Student: The target is the ascorbate-specific IIB component of a PTS system from Clostridia.

Target sequence: MKIATACGCGLGTCLLLKMTCERALKEMEITNFNVAHGDLGTMINADCDFFVITSDLEKYFDGSGKKYVSVQNVAGTDEMKEKLQTIIEELNL

Starting antibody Fv, numbered sequentially along each chain: VH: EVQLVESGGGLVQPGGSLRLSCAASGFDFKYKSFHWVRQAPGKGLEWVAVVQPFDGRINYADSVKGRFTISADTSKNTAYLQMNSLRAEDTAVYYCSRAIINLKYAMDYWGQGTLVTVSS VL: DIQMTQSPSSLSASVGDRVTITCRASQDIGNDLAWYQQKPGKAPKLLIYSADTLQSGVPSRFSGSRSGTDFTLTISSLQPEDFATYYCQQIDYRTLTWTFGQGTKVEIK

Computed backbone of the complex, before any changes:
Amino acid sequence: MKIATACGCGLGTCLLLKMTCERALKEMEITNFNVAHGDLGTMINADCDFFVITSDLEKYFDGSGKKYVSVQNVAGTDEMKEKLQTIIEELNL
Amino acid sequence: EVQLVESGGGLVQPGGSLRLSCAASGFDFKYKSFHWVRQAPGKGLEWVAVVQPFDGRINYADSVKGRFTISADTSKNTAYLQMNSLRAEDTAVYYCSRAIINLKYAMDYWGQGTLVTVSS
Amino acid sequence: DIQMTQSPSSLSASVGDRVTITCRASQDIGNDLAWYQQKPGKAPKLLIYSADTLQSGVPSRFSGSRSGTDFTLTISSLQPEDFATYYCQQIDYRTLTWTFGQGTKVEIK
Repeated sequence: MKIATACGCGLGTCLLLKMTCERALKEMEITNFNVAHGDLGTMINADCDFFVITSDLEKYFDGSGKKYVSVQNVAGTDEMKEKLQTIIEELNL
Repeated sequence: EVQLVESGGGLVQPGGSLRLSCAASGFDFKYKSFHWVRQAPGKGLEWVAVVQPFDGRINYADSVKGRFTISADTSKNTAYLQMNSLRAEDTAVYYCSRAIINLKYAMDYWGQGTLVTVSS
Repeated sequence: DIQMTQSPSSLSASVGDRVTITCRASQDIGNDLAWYQQKPGKAPKLLIYSADTLQSGVPSRFSGSRSGTDFTLTISSLQPEDFATYYCQQIDYRTLTWTFGQGTKVEIK
């Protein structure tokens, strides 16, 4: 499963989003994944199964045909698990 | 070490009740699905019920709907099966199992089972 | 309701034999099928999930395949520890329904 994380904030926030995503996946006992991170401009065209973004980026993904979930708290592991569970089920990954 | 330990089985008369427990340890309880699967003596496996602590969803096999109630208590890492209006055909070994999303909800860990006998 | 028809109900085989067990779904279930092994007095053990993916720690002589609604479990060279009952299971995590086949007992010839 290939995941692209994107944020519109500083460089530390983008890395933290990736780290939270990876932590959530590990706690869910999911082992076959690759998580890439970057700013919106770098990641918007990434080859991935779905995106994990900060909520401020939703407007750039809505209507694009890209599959995504968004989080309010980039460090929120429990929120991330809920969002990951939902999209993984939806996409039958 | 992942463990599931069933308890609460025993001998009960038809129309009686039992409550089964499945104590889980060694993993994050909330983001799994928990199941009861039964096996009558000399017979195959029959799925009975599921509970998902993370979203609260539950479901039952038609054979037990209205008589059995599955639940989970995340603070105790325990799933339960309340069995009411028991019948002779409910006689079985009852297994607890867990299923996880990365295995497409196949059941990767099982308990040892607890025997329920419904007989006069 | 989805029904799973497993065949044969029993078979006799010798160590070293190639064994195949078939499970047929009453409708299209994609790859949402698992295989389990159960020995007498023991809980079932997961062998294969997603129709063809081997669970960690399961010997490579076990394999699974799908053709339409027909699913096959193969043991390429039967070992003494493989004499057991095998179950397929349909999984529908959207409707929260799990359905087992009736089982196949593999016995010593």

Tutor: Every structure and change in binding here is predicted, not measured.

Student: What happens with heavy Tyr31Gly?

Tutor: Computed binding goes down sharply. Heavy Tyr31 rests against target Lys81 and hydrogen-bonds to the backbone of target Asp78. Glycine has no side chain for either job, and the mutant cannot be placed reliably on the target, which suggests the tyrosine is an anchor. The starting sequence remains the working design.

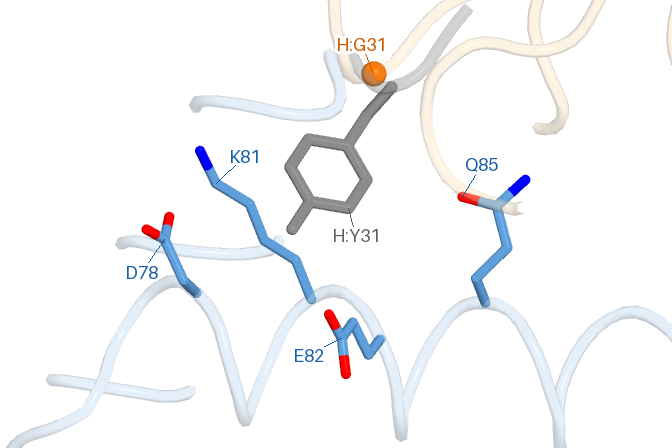
Heavy Tyr31Gly overlaid on the earlier pose, with the old side chain gray, the new residue orange and target Asp78, Lys81, Glu82 and Gln85 blue. The close-ups each come from a single predicted structure, whose polar contacts are dashed; the text goes by what most predictions agree on, which may be fewer bonds.

Student: And heavy Phe54Leu/Asn102Glu?

Tutor: Predicted binding is much weaker, so neither swap is kept. Originally, heavy Phe54 lies against target Gln85 and heavy Asn102 against target Ile30. The mutant has no dependable structure, and the effects of the two swaps cannot be separated.

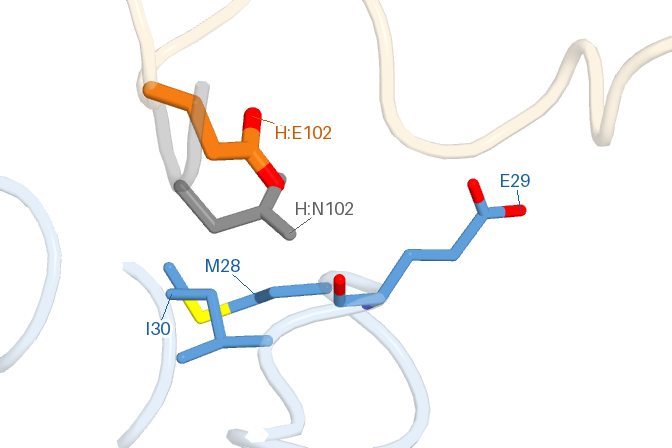
Heavy Asn102Glu beside target Met28, Glu29 and Ile30.

Student: What about heavy Phe54Ser alone?

Tutor: It is predicted to stabilize the complex and becomes the working design. Where the ring pressed on target Gln85, serine makes a hydrogen bond, and neighboring heavy Asp55 adds another. Some contacts disappear, including the bond from heavy Tyr105 to that glutamine. A small polar residue seems to suit the glutamine's amide better than the ring does.

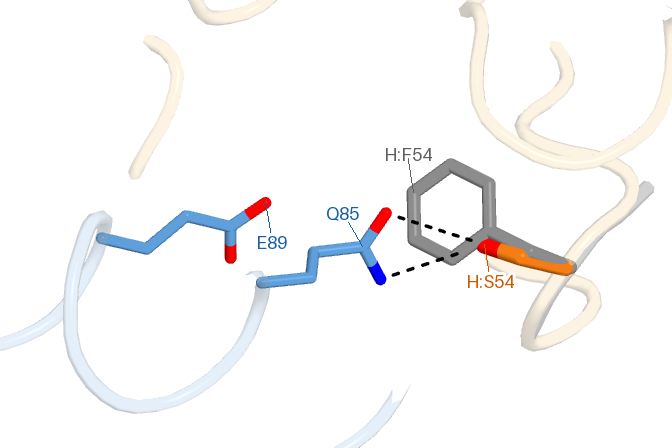
Heavy Phe54Ser with target Gln85 and Glu89.

Student: How does heavy Ile100His fare?

Tutor: Computed binding goes up, and the swap is kept. Isoleucine only grazes target Glu29. Histidine sits against target Glu29 and Ile30 and hydrogen-bonds to the backbone of target Met28. A flat ring with polar nitrogens can pack and bond at once, which may outweigh the lost salt bridge between heavy Asp28 and target Lys81. That aspartate also loses an unfavorable approach to target Glu27.

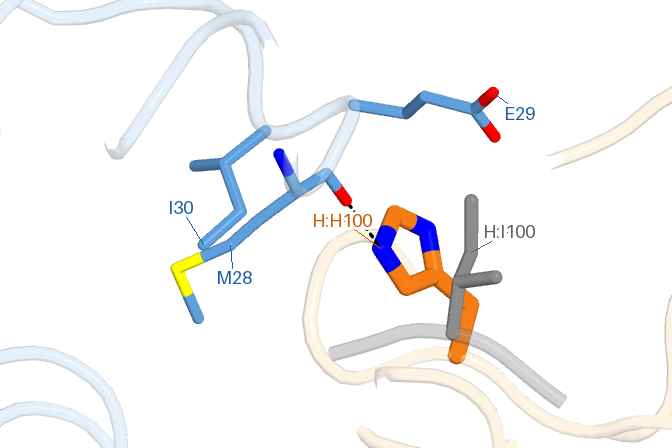
Heavy Ile100His near target Met28, Glu29 and Ile30.

Student: What of heavy Lys32Ser/Tyr105His with light Tyr93Glu/Arg94Gln?

Tutor: This mutant is predicted to be very harmful and is dropped. In the working design, heavy Lys32 pairs with target Glu29, while heavy Tyr105 and light Tyr93 both lean on target Glu89. Light Arg94 has no lasting contact. No credible binding arrangement emerges after the swaps. Removing two positive charges and adding a negative one plausibly suits this acidic surface poorly, but no single swap can be blamed.

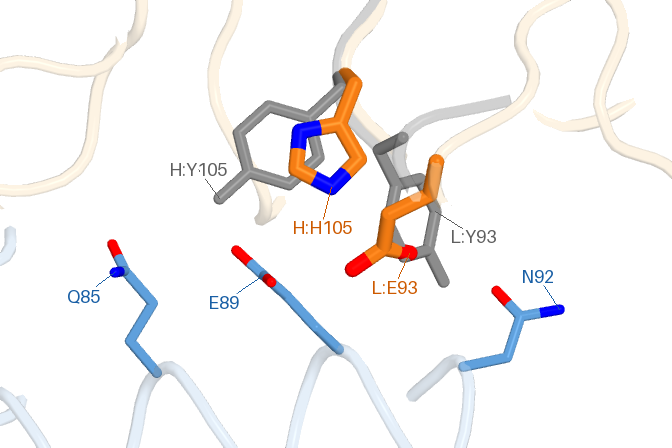
Light Tyr93Glu and heavy Tyr105His overlaid on the earlier pose, with target Gln85, Glu89 and Asn92.

Student: And heavy Gln52Arg/His100Ile with light Thr95Arg/Leu96Phe?

Tutor: Predicted binding is weaker, so the working design stands. Heavy position 52 trades a hydrogen bond to target Gln85 for packing there and a salt bridge to target Glu89. Heavy Ile100, however, gives up the histidine's hold on the target loop. Neither light position engages the target steadily, before or after. Losing histidine is a likely cost, though it isn't isolated here.

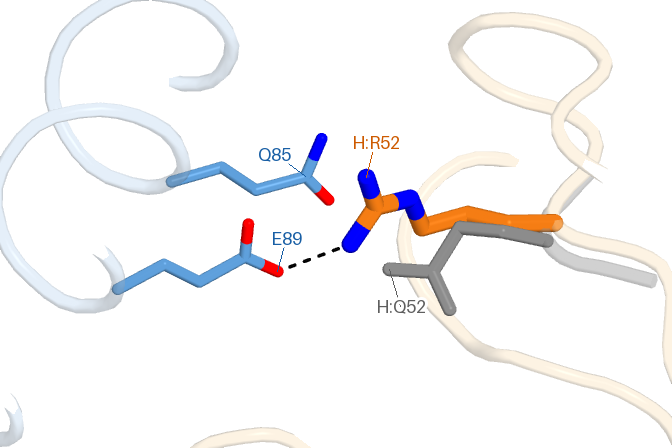
Heavy Gln52Arg with target Gln85 and Glu89.

Student: What comes of heavy Phe27Tyr/Ser54Ala/Asn102Leu with light Arg94Lys?

Tutor: Computed binding goes down steeply, and the mutant is set aside. Alanine lacks the hydroxyl that heavy Ser54 offers target Gln85, and leucine lacks the amide that heavy Asn102 offers target Thr31. Heavy Phe27 and light Arg94 have little contact to lose. Missing hydrogen bonds could be responsible, but the mutant's placement is too uncertain to tell.

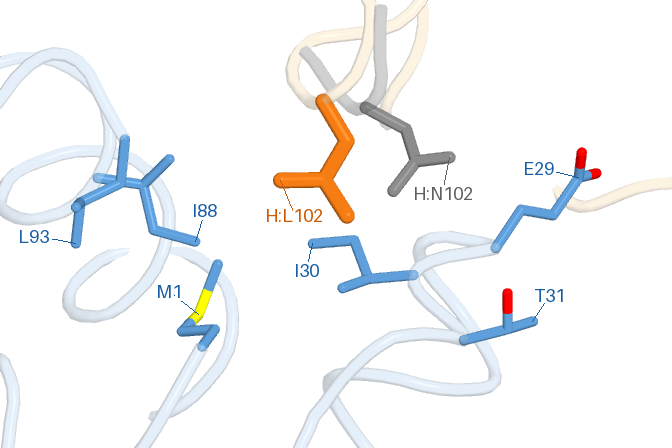
Heavy Asn102Leu among target Glu29, Ile30, Thr31, Ile88 and Leu93.

Student: What does light Tyr93Thr do?

Tutor: It is predicted to diminish binding, so tyrosine stays. The ring lies against target Glu89 and Asn92, with a hydrogen bond to the latter. Threonine keeps none of this. It has a hydroxyl too, but is probably too short to reach.

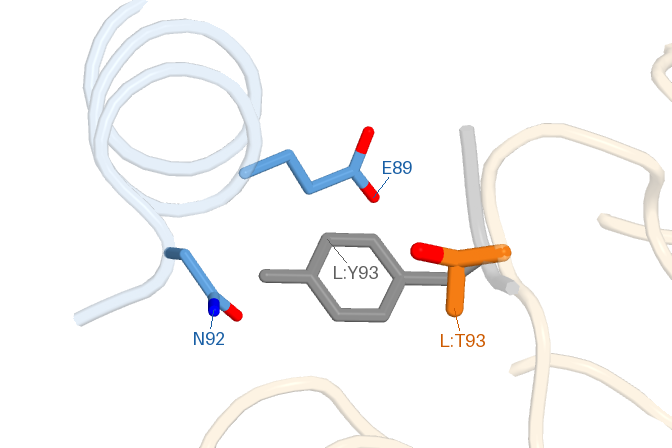
Light Tyr93Thr beside target Glu89 and Asn92.

Student: And heavy Ser54Pro?

Tutor: That swap is predicted to destabilize the complex and is rejected. The hydrogen bond to target Gln85 vanishes, and proline makes no steady contact in its place. It cannot donate a hydrogen bond, and it may also constrain the loop.

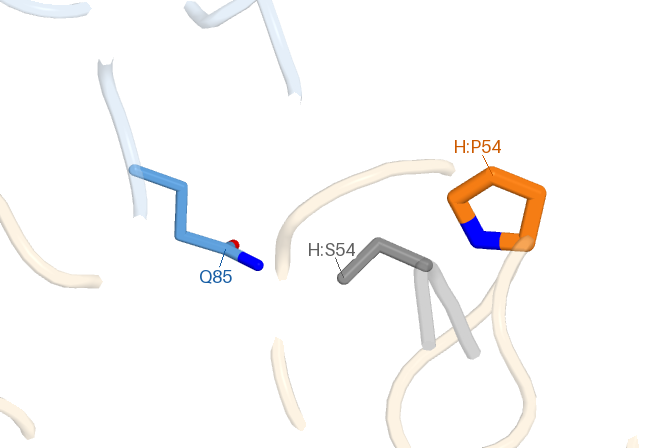
Heavy Ser54Pro near target Gln85.

Student: How about heavy Arg57Glu with light Tyr93Leu?

Tutor: Predicted binding is far weaker, and both are discarded. Heavy Arg57 forms a salt bridge with target Glu89, so glutamate would put like charges together. Leucine also removes the ring and hydroxyl that light Tyr93 presents to target Glu89 and Asn92. Either could matter, and the mutant yields no trustworthy complex to inspect.

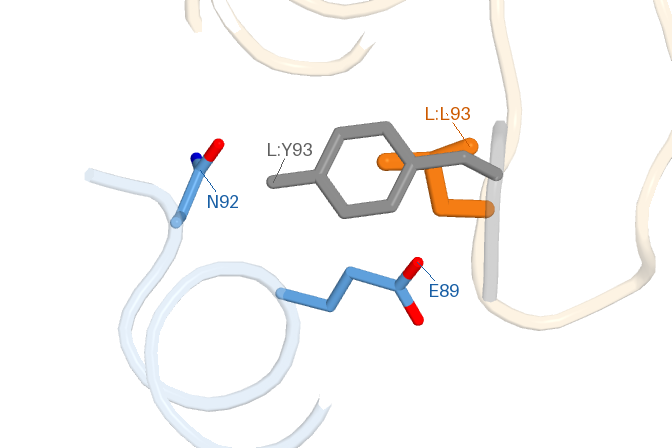
Light Tyr93Leu overlaid on the earlier pose, with target Glu89 and Asn92.

Student: What happens with heavy Gln52Phe?

Tutor: It is predicted to boost binding and joins the working design. Local contacts don't explain why: glutamine's hydrogen bond to target Gln85 goes, and phenylalanine merely brushes target Glu89. Elsewhere, heavy His100 loses its backbone bond, but heavy Asp28 pairs with target Lys81, and heavy Lys30 and Tyr31 engage target Asp78. The benefit may come from this shift in seating.

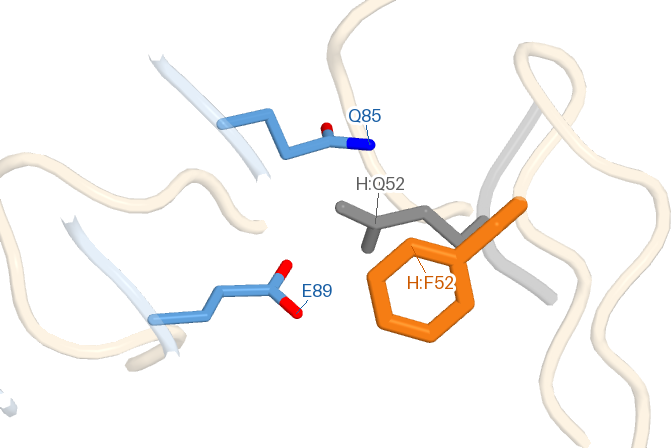
Heavy Gln52Phe with target Gln85 and Glu89.

Student: And heavy Lys32Trp?

Tutor: Computed binding goes down a long way, so lysine stays. Its salt bridge to target Glu29 becomes a hydrogen bond from uncharged tryptophan. Heavy His100 regains loop contacts, but the salt bridges to target Asp78 and Lys81 break. The position appears to need positive charge, less bulk, or both.

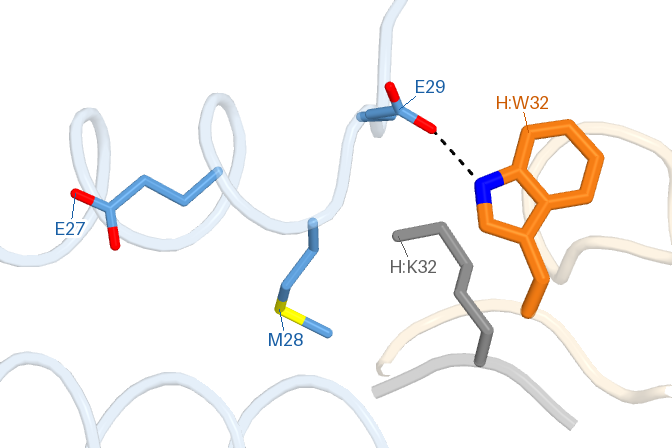
Heavy Lys32Trp beside target Glu27, Met28 and Glu29.

Student: What about heavy His100Ile/Asn102Glu?

Tutor: The pair is predicted to be harmful and is not carried forward. Heavy position 100 makes only glancing contact with either residue. Heavy Glu102 still lies against target Ile30, and replaces asparagine's bond to the backbone of target Glu29 with bonds to target Thr31 and Asn32. Those changes don't explain the decline. It may matter that heavy Asp28 approaches the like-charged target Glu27, and that heavy Ile101 leaves target Glu89.

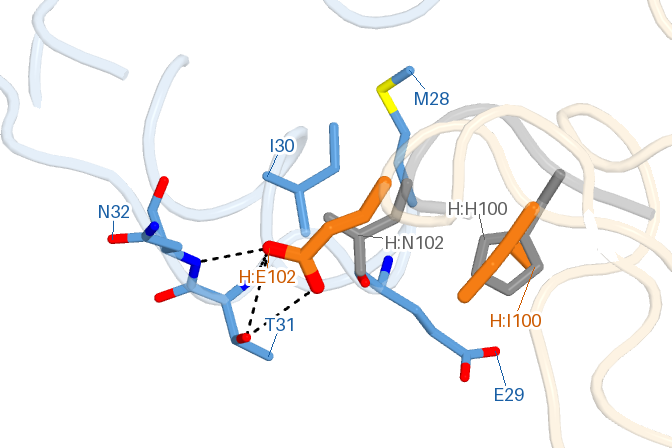
Heavy His100Ile/Asn102Glu along target Met28 through Asn32.

Student: How does heavy Tyr31Ile turn out?

Tutor: Predicted binding is weaker, leaving the working design unchanged. Tyrosine spans target Asp78, Lys81 and Glu82 and hydrogen-bonds to the aspartate. Isoleucine instead touches target Met28 and Glu29, and the salt bridges from heavy Asp28 and Lys30 are lost. A short, branched side chain apparently cannot cover that helix as a ring does.

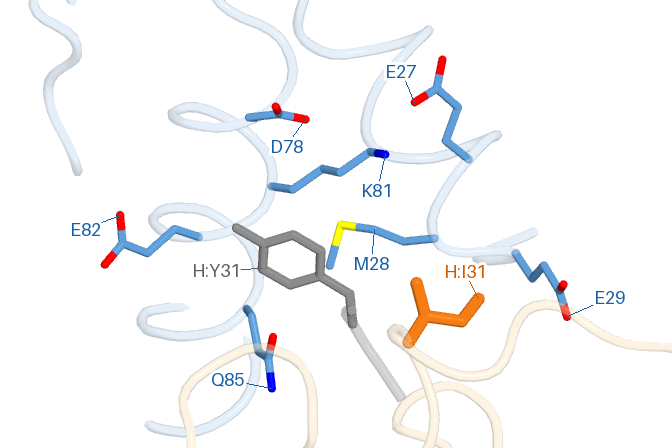
Heavy Tyr31Ile with target Met28, Glu29, Asp78, Lys81 and Glu82.

Student: And heavy Tyr31Phe with light Thr95Arg?

Tutor: Together they are predicted to be helpful, and both are adopted. Heavy Phe31 loses the hydrogen bonds but still covers target Asp78, Lys81 and Glu82, suggesting that the ring matters more than the hydroxyl. Heavy Lys30 gains a salt bridge to target Glu82. Light position 95 has no stable contact either way, though arginine might offer longer-range attraction to the acidic surface. Neither swap can be credited alone.

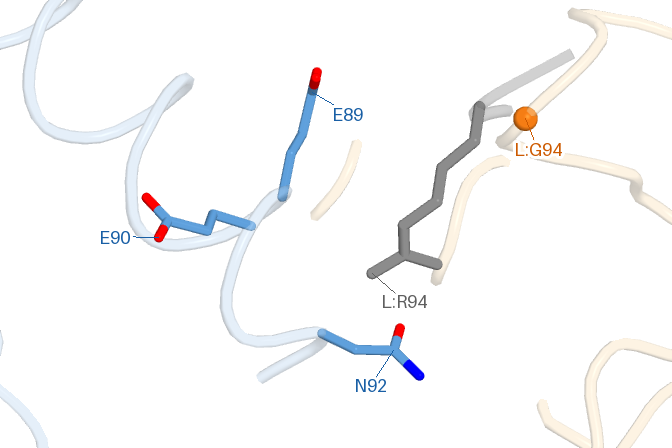
Light Arg94Gly overlaid on the earlier pose, with target Glu89, Glu90 and Asn92.

Student: Going back to the working design just before that pair, what does heavy Arg57His with light Arg94Gly do?

Tutor: It is predicted to destabilize the complex severely, and neither swap is kept. Heavy Arg57 pairs with the side chain of target Glu89, while light Arg94 bonds to its backbone. Histidine is shorter and mostly neutral, and glycine has no side chain, so both links are probably lost, although the mutant has no reliable placement.

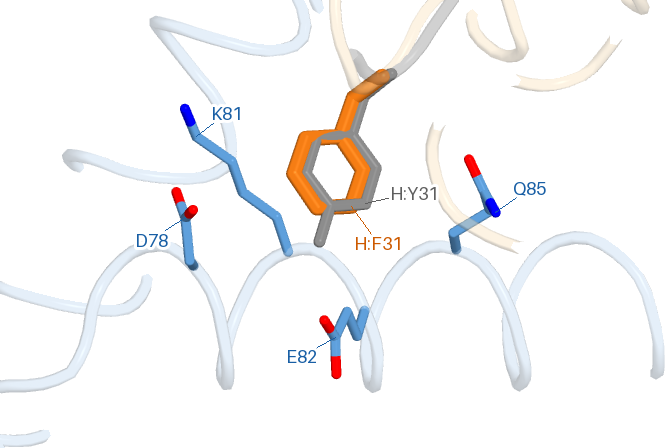
Heavy Tyr31Phe with target Asp78, Lys81, Glu82 and Gln85.

Student: On the working design carrying heavy Phe31 and light Arg95, what of heavy Phe31Tyr/Asn102Glu with light Thr53Asn/Trp98Tyr?

Tutor: Predicted binding is stronger, and all four are kept. Heavy Tyr31 recovers its hydrogen bonds to target Asp78 and also reaches target Met28 and Gln85. Heavy Glu102 gives up asparagine's contacts with target Glu29 but bonds to target Thr31 and Asn32, where backbone amides can suit a carboxylate. Neither light position makes steady contact. Credit cannot be divided, especially as heavy Asn102Glu also appears in two mutants with weaker predicted binding.

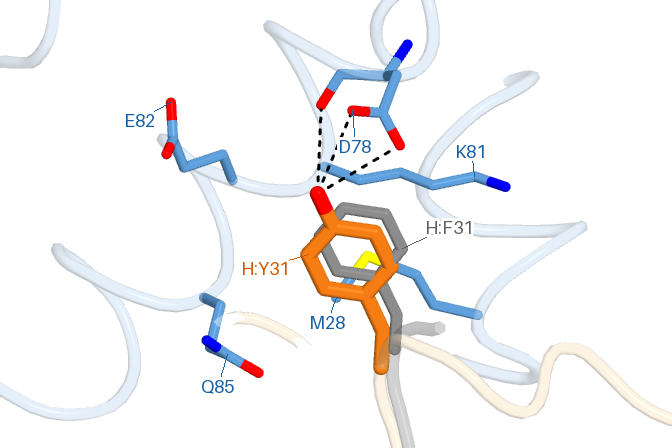
Heavy Phe31Tyr among target Met28, Asp78, Lys81, Glu82 and Gln85.

Student: Which design is best overall?

Tutor: That one, with much stronger predicted binding than the start and a confidently modelled interface. It carries heavy Gln52Phe/Phe54Ser/Ile100His/Asn102Glu and light Thr53Asn/Thr95Arg/Trp98Tyr.

Final sequence: VH: EVQLVESGGGLVQPGGSLRLSCAASGFDFKYKSFHWVRQAPGKGLEWVAVVFPSDGRINYADSVKGRFTISADTSKNTAYLQMNSLRAEDTAVYYCSRAHIELKYAMDYWGQGTLVTVSS VL: DIQMTQSPSSLSASVGDRVTITCRASQDIGNDLAWYQQKPGKAPKLLIYSADNLQSGVPSRFSGSRSGTDFTLTISSLQPEDFATYYCQQIDYRRLTYTFGQGTKVEIK

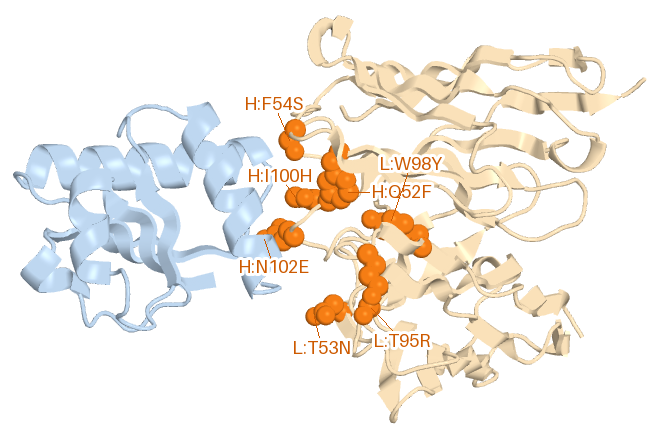
The whole final complex, with the target pale blue, the binder pale orange and side chains that differ from the start as orange spheres.

Student: So what does this target want from a binder?

Tutor: Along the target helix bearing Asp78, Lys81 and Glu82, the predictions favor an aromatic ring at heavy 31, beside salt bridges from heavy Asp28 and Lys30. Target Gln85 suits a small hydrogen-bonding residue at heavy 54. Phenylalanine is favored at heavy 52, perhaps indirectly.

The target's acids are best met with positive charge: heavy Lys32 and Arg98 for target Glu29, and heavy Arg57 for target Glu89, which is also held by heavy Tyr105 and light Tyr93 and Arg94. Around target Ile30, the favored design packs with heavy Ile101 and bonds to the backbone through polar residues at heavy 100 and 102. Several of these roles rest on modelled contacts or combined swaps only.

The predictions argue against removing the rings at heavy 31 or light 93, placing proline at heavy 54 or tryptophan at heavy 32, and stripping or reversing the positive charges that face target Glu29 and Glu89.